The target is plasmid stabilization system protein ParE from an unclassified Bosea.

Target sequence: MKVHWSSRALAEIDTIFAFVAAADRALAERLTFEIEARAAKMAEYPEMGRPGRVDGTREFVVTGTPYIIPYRVRDGRVEILAALHASREWPDHL

Starting minibinder sequence: SRAERIEKLWAEFRRDIEKKAEEKRRKYREEGDDEGLDLINWIAEEQLKGADEFFGKALAELQ

In silico complex, binder last:
Amino acid sequence: MKVHWSSRALAEIDTIFAFVAAADRALAERLTFEIEARAAKMAEYPEMGRPGRVDGTREFVVTGTPYIIPYRVRDGRVEILAALHASREWPDHL
Amino acid sequence: SRAERIEKLWAEFRRDIEKKAEEKRRKYREEGDDEGLDLINWIAEEQLKGADEFFGKALAELQ
């Protein structure tokens, strides 16, 4: 299934990259690569994520990273709604 | 050193995860939201595990 990254998710990936890259650019590249690769792999099995707190959404853990991805299946594709690290307020509307 | 920068970043991720989880737990306890408590505990456990795996692997590869 194809993956579509929302503008919010892209901005959060840029923020993740900048935060980690300030300490170590190679590590930032590895982290963002893993996030993107896991999202692509999850799109092959979109039922693997747990039901999200926002109706119609699901969430998957990016294994080996501290990030969680809320997503939904819509129009025959997986829509990545955000890229959240811990303890962010769960949005009521995505 | 690179190892020290990675260790510092790792500690920051863990501290942030734990701090945010505690804030959410207090909120959900006040609201009587048992489902929210279960959710935040699961999230915090998975994120700490992921951070430890990611940064631990990065440090091991430095040699």

All structures and binding effects here are computed predictions, not experimental findings.

The first design mutates alanine 21 to leucine and glutamate 61 to arginine. Ala21 has no steady target contact, while Glu61 forms a salt bridge with ParE's Arg30. Together, the mutations yield a binder predicted to be about equivalent to the parent sequence, the best so far, which is replaced only when a design improves on it. Arg61 rests against Arg30 despite their like charges, suggesting that the bridge is dispensable.

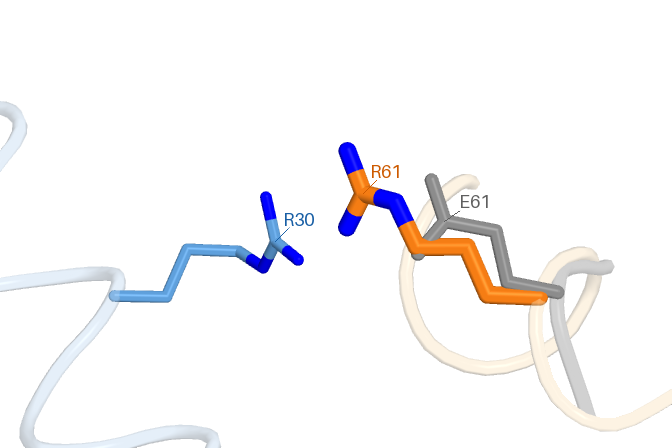
Glutamate 61 to arginine beside ParE's Arg30, with the old side chain gray, the new one orange and target residues blue. In every panel, a dashed line is a polar contact in that particular model; the discussion ignores those that don't recur across predictions.

Next come phenylalanine 54 to aspartate and alanine 58 to tryptophan. Phe54 lies against ParE's Leu27, Arg30, Leu31 and Glu34, and Ala58 grazes the first two. Against the parent sequence, the computed outcome is strongly negative. No reliable pose emerges; charge on a hydrophobic patch, crowding by tryptophan, or both could be responsible.

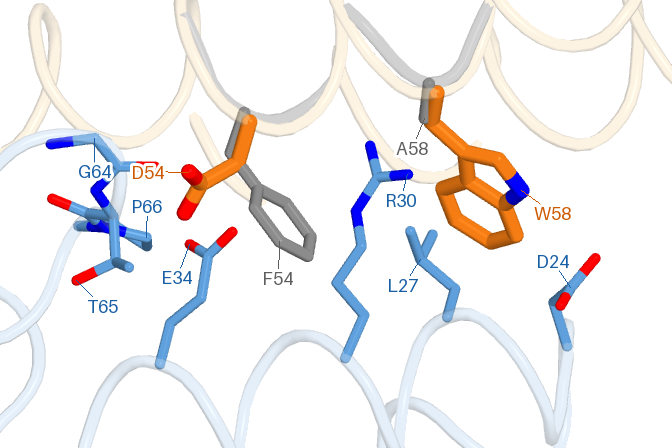
Phenylalanine 54 to aspartate and alanine 58 to tryptophan, overlaid on the parent pose near ParE's Leu27 and Arg30.

The binder's Ile17, in helix 1, touches ParE's Ala86. Mutating isoleucine 17 to phenylalanine would be expected to compromise binding. The ring also reaches ParE's Trp90, but the binder's Phe13 leaves target Phe19 and Val20 for Ala86, so the extra bulk may displace a useful neighbor.

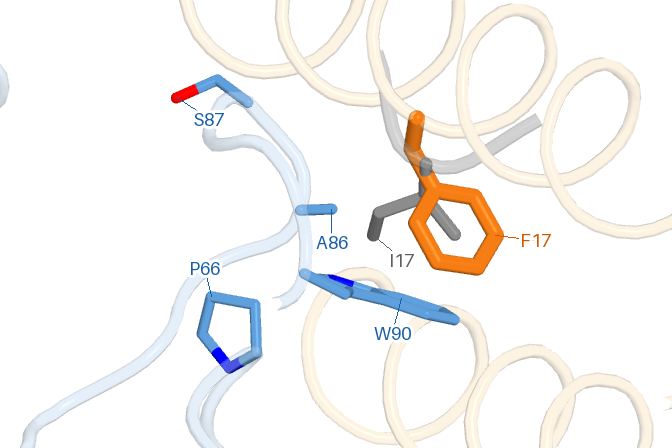
Isoleucine 17 to phenylalanine near ParE's Ala86 and Trp90.

Mutating arginine 5 to alanine replaces a side chain that hydrogen bonds to the backbone of ParE's Ala23. The predicted grip stays much as it was. Ala5 only brushes Ala23, so the bond is perhaps minor, or offset by a new salt bridge between binder Lys24 and target Glu89.

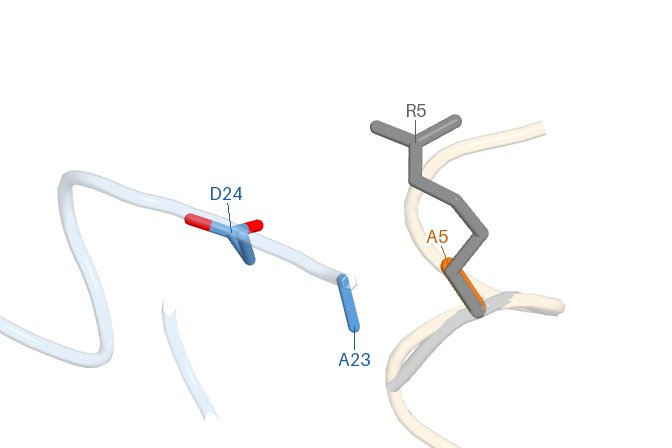
Arginine 5 to alanine near ParE's Ala23 and Asp24.

In binder helix 2, Ala51 skims ParE's Thr65 and Pro66, and Phe55 contacts its Leu27. Mutating alanine 51 to isoleucine and phenylalanine 55 to arginine yields a looser predicted binder. It has no dependable pose, but crowding at 51 and lost hydrophobic contact at 55 are both plausible causes.

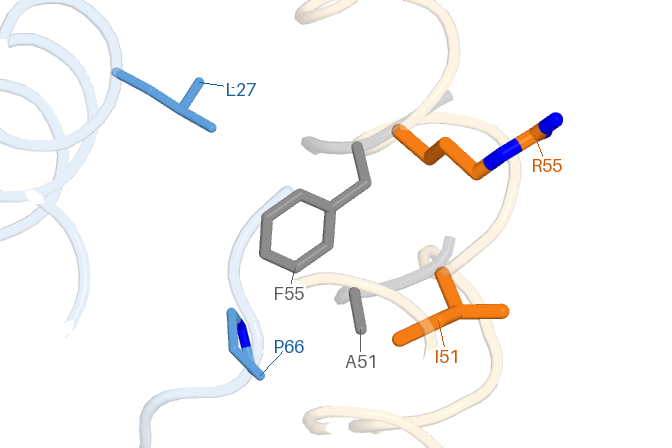
Alanine 51 to isoleucine and phenylalanine 55 to arginine, overlaid on the parent pose near ParE's Leu27 and Pro66.

Another design pairs aspartate 33 to glutamate with alanine 51 to phenylalanine. Asp33, in the binder's loop, forms a salt bridge with ParE's Arg53, while Ala51 sits by its Thr65 and Pro66. The computed result falls far below the parent sequence. The binder cannot be placed confidently. Since glutamate preserves the charge, bulk at 51 is the likelier suspect, though neither mutation is isolated.

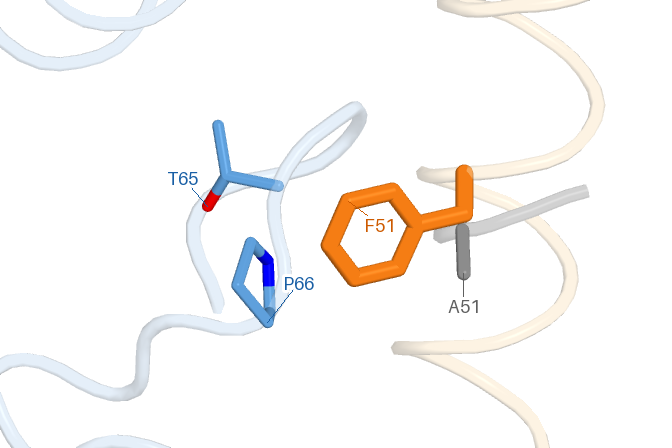
Alanine 51 to phenylalanine near ParE's Thr65 and Pro66.

The binder's Lys24 grazes ParE's Glu89 and Trp90, while binder Trp42 covers target Arg50 and Val61. With lysine 24 to tyrosine and tryptophan 42 to tyrosine, binding is expected to be essentially untouched. Tyr24 lies against Trp90 and hydrogen bonds to its backbone and to Glu89, whereas the smaller Tyr42 loses Val61. Gain and loss may cancel.

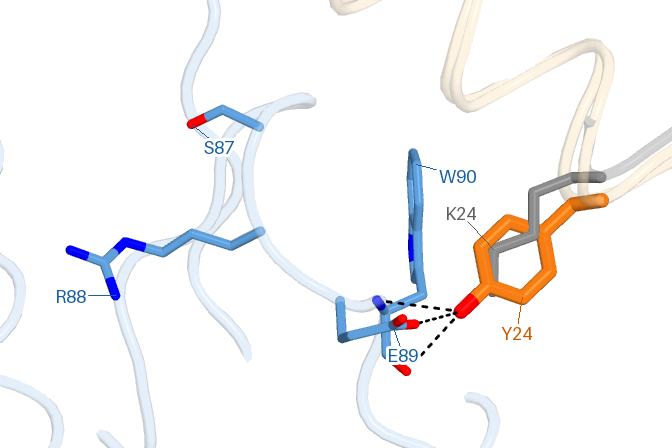
Lysine 24 to tyrosine near ParE's Glu89 and Trp90.

Leucine 39 to tyrosine alters a helix 2 residue that leans on ParE's Arg53. The modelled grip tightens, and this becomes the parent sequence. Tyr39 keeps that contact and adds packing and a hydrogen bond with ParE's Glu59. A ring with a polar tip probably suits this charged surface better than leucine does.

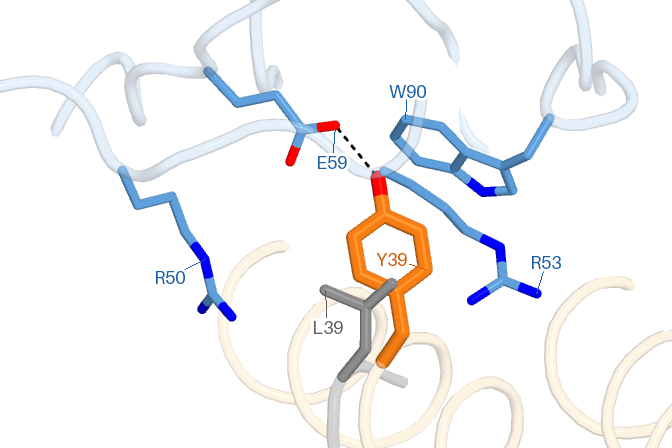
Leucine 39 to tyrosine near ParE's Arg53 and Glu59.

The binder's Phe13 nestles among ParE's Phe19, Val20, Pro66, Tyr67 and His85, and binder Ala58 meets target Leu27. Applying phenylalanine 13 to lysine and alanine 58 to aspartate yields a far looser predicted binder. No trustworthy pose results, possibly because both mutations force charges against largely nonpolar surfaces.

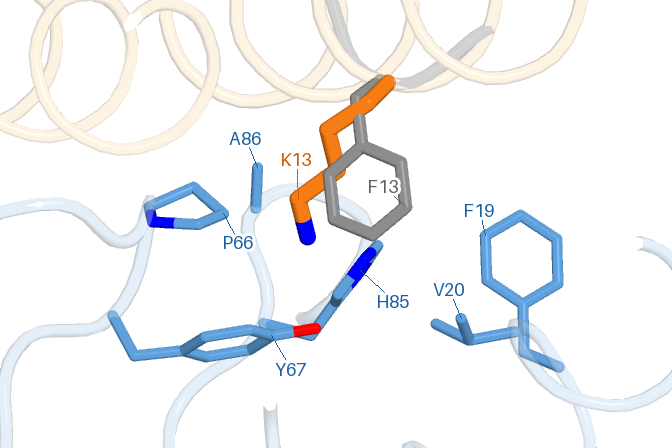
Phenylalanine 13 to lysine, overlaid on the parent pose near ParE's Phe19, Val20 and Tyr67.

Phenylalanine 13 to methionine changes the residue in that same pocket, alongside alanine 51 to lysine, where alanine contacts ParE's Pro66. Compared with the parent sequence, the computed outcome is negative. Met13 retains only target Phe19 and Pro66, and Lys51 merely skims Thr65 and Pro66. A flexible chain probably fills the pocket less well than a ring, although lysine may share the blame.

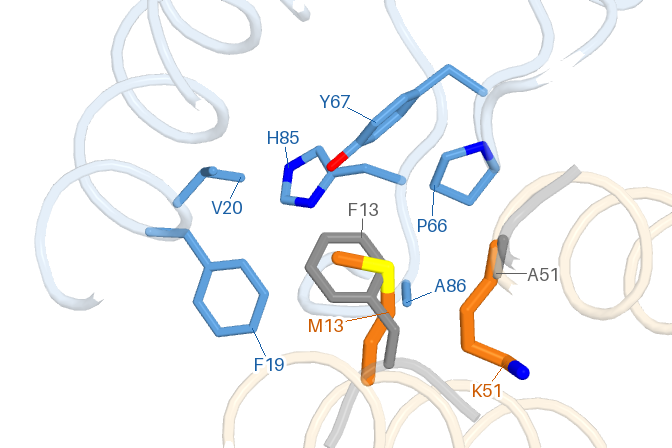
Phenylalanine 13 to methionine and alanine 51 to lysine near ParE's Phe19 and Pro66.

The binder's Asp33 pairs with ParE's Arg53, and Tyr39 engages both that arginine and target Glu59. Mutating aspartate 33 to glutamine and tyrosine 39 to aspartate would be expected to weaken binding. Gln33 makes no lasting contact, and Asp39 bridges to ParE's Arg50 instead, which apparently cannot repay the lost interactions.

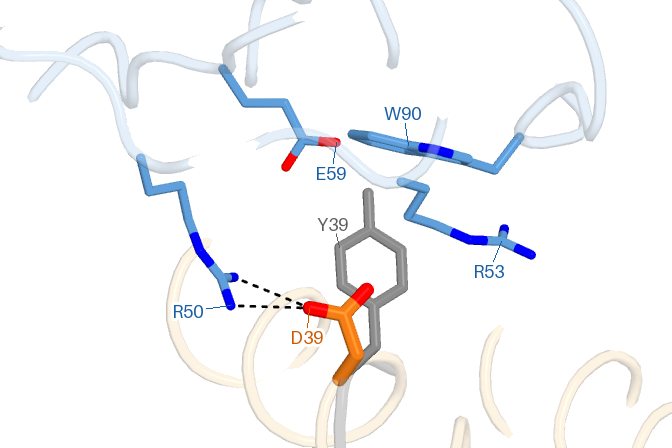
Tyrosine 39 to aspartate near ParE's Arg50, Arg53 and Glu59.

Tyrosine 28 to tryptophan enlarges a helix 1 residue that just reaches ParE's Arg53. The predicted grip loosens. Trp28 contacts Arg53 more fully, while a distant backbone hydrogen bond between binder Phe54 and target Gly64 disappears. The local contacts do not explain the decline.

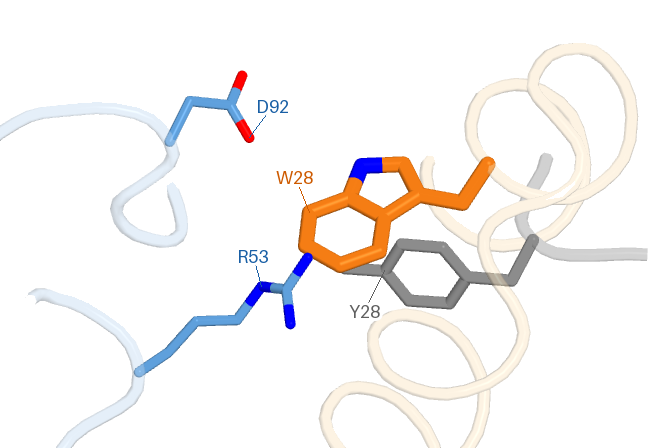
Tyrosine 28 to tryptophan near ParE's Arg53 and Asp92.

In the parent sequence, Phe54 spans ParE's Leu27, Arg30, Leu31 and Thr65, besides making that backbone bond. Phenylalanine 54 to valine yields a weaker predicted binder. Val54 keeps only Leu31, suggesting that hydrophobicity is insufficient here without the ring's reach.

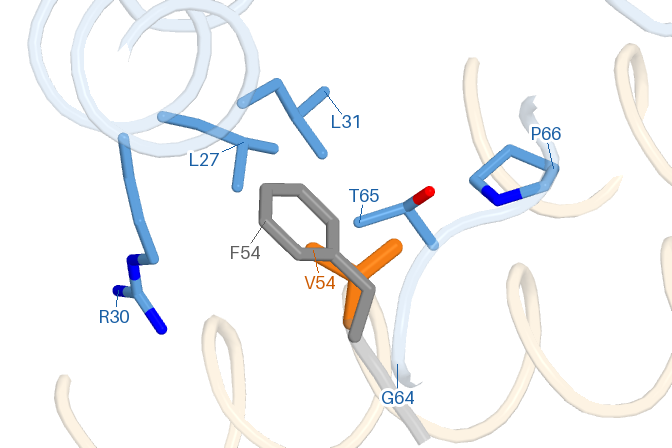
Phenylalanine 54 to valine near ParE's Leu27, Arg30 and Leu31.

Glutamate 46 to histidine changes a helix 2 residue resting on ParE's Val61. The computed outcome is roughly flat, so the parent sequence stays. His46 keeps the contact, which seems not to need a negative charge. New links from binder Lys24 and Tyr28 to target Asp92 bring no evident net benefit.

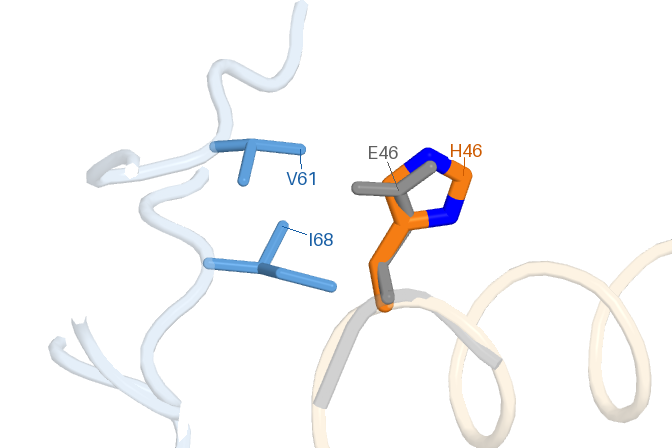
Glutamate 46 to histidine near ParE's Val61 and Ile68.

The binder's Phe13 occupies the pocket lined by ParE's Phe19 and Tyr67, while binder Ile43 touches target Ile68 and Trp90. With phenylalanine 13 to tyrosine and isoleucine 43 to valine, binding is expected to improve, and both are carried forward. Tyr13 preserves the ring's contacts and adds a hydrogen bond to Tyr67, and Val43 keeps both partners. The hydroxyl is a plausible explanation, but valine may contribute too.

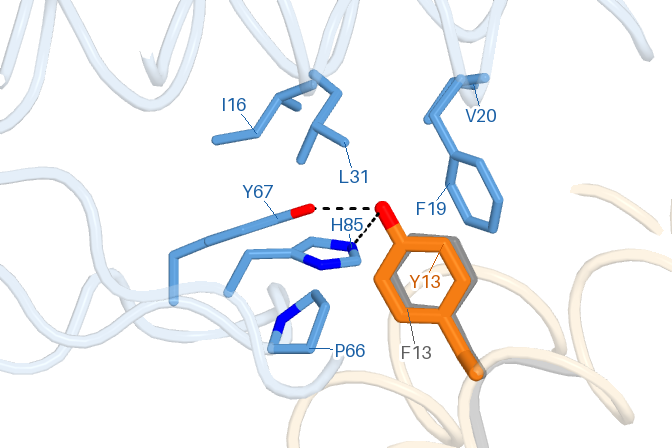
Phenylalanine 13 to tyrosine near ParE's Phe19, Val20 and Tyr67.

The binder is next altered by alanine 44 to glutamate and glutamine 47 to arginine. Ala44 has no stable contact, and Gln47 now only brushes ParE's Pro66, Ile68, Leu84, Ala86 and Trp90. The predicted grip tightens, making this the parent sequence. Arg47 lies along Pro66 and Ile68 and hydrogen bonds to the Pro66 backbone, a fit that may reflect its long stem and donor-rich tip. Glu44 stays clear of the target but could help by pairing with Arg47 along the helix.

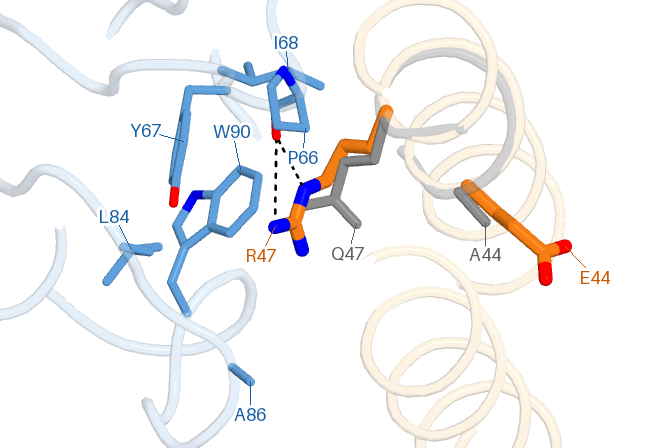
Glutamine 47 to arginine and alanine 44 to glutamate, with ParE's Pro66 and Ile68.

The binder's Gly50 lightly touches ParE's loop at Gly64, Thr65 and Pro66. Glycine 50 to histidine yields a much looser predicted binder. His50 contacts target Thr63 through Thr65 and hydrogen bonds to the Gly64 backbone. However, binder Glu53 loses its own bond there, and binder Arg47 and Ala58 lose packing against target Pro66 and Leu27, respectively. The side chain may wedge the surfaces apart.

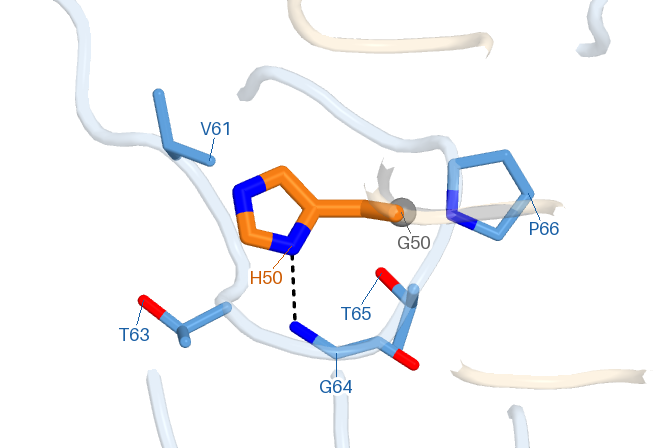
Glycine 50 to histidine near ParE's Thr63, Gly64 and Thr65.

Arginine 2 to lysine is combined with glycine 50 to serine. Arg2 forms a salt bridge with ParE's Asp24, and Gly50 faces the same target loop. Relative to the parent sequence, the computed outcome is sharply negative. There is no convincing pose to inspect. Even serine may be too large at 50, though an effect of Lys2 cannot be excluded.

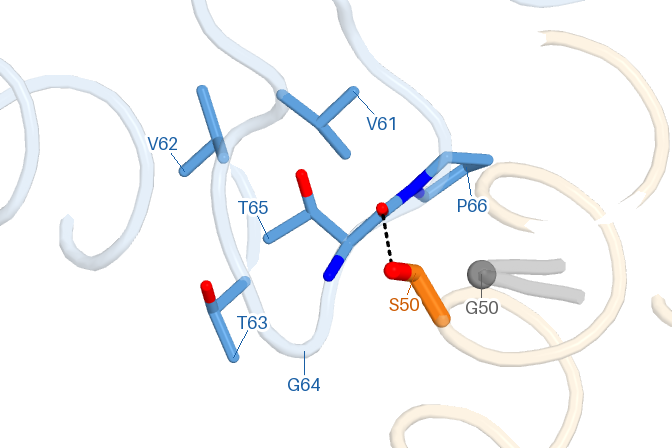
Glycine 50 to serine near ParE's Gly64, Thr65 and Pro66.

The binder's Tyr13 hydrogen bonds to ParE's Tyr67 within the pocket, and binder Glu35 grazes target Arg53. Mutating tyrosine 13 to phenylalanine and glutamate 35 to proline would be expected to compromise binding. Phe13 keeps the packing without the hydrogen bond, and Pro35 still grazes Arg53. This fits a useful role for the hydroxyl, although proline could also disturb the start of helix 2.

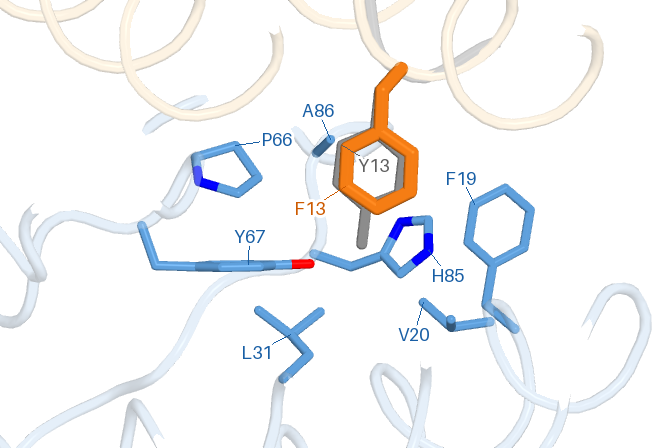
Tyrosine 13 to phenylalanine near ParE's Phe19, Pro66 and Tyr67.

The best design overall carries phenylalanine 13 to tyrosine, leucine 39 to tyrosine, isoleucine 43 to valine, alanine 44 to glutamate and glutamine 47 to arginine. It is predicted to bind far better than the starting design.

Final sequence: SRAERIEKLWAEYRRDIEKKAEEKRRKYREEGDDEGLDYINWVEEERLKGADEFFGKALAELQ

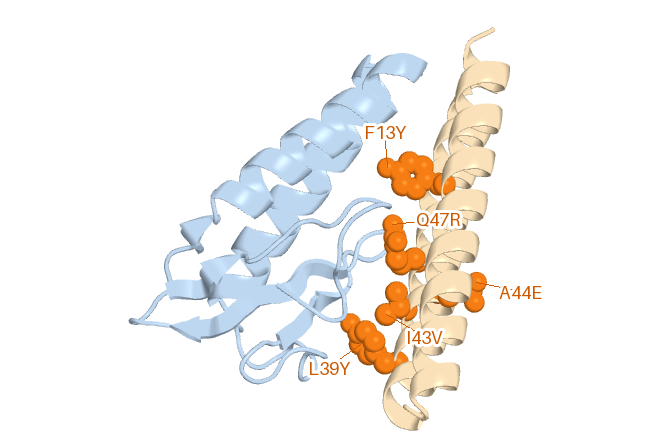
The final complex, with ParE pale blue, the binder pale orange and side chains that differ from the start as orange spheres.

Against this target, the predictions favor aromatic side chains at three binder positions: tyrosine at 13 in the pocket around ParE's Phe19 and Tyr67, tyrosine at 39 against its Arg53 and Glu59, and phenylalanine at 54 across its Leu27, Arg30 and Leu31. They also favor arginine at 47 reaching the target's Pro66 backbone, seen only together with glutamate at 44, and a compact hydrophobic residue at 43 against target Ile68 and Trp90. Binder positions 5, 46 and 61 appear more forgiving.

The same predictions favor keeping the binder's Gly50 and Ala51 small where helix 2 passes ParE's Gly64 to Pro66 loop. They argue against extra bulk at 17 and 28 and, on the evidence of paired mutations, against charges at 13, 54, 55 and 58. An added contact seems to help only when the existing anchors stay in place.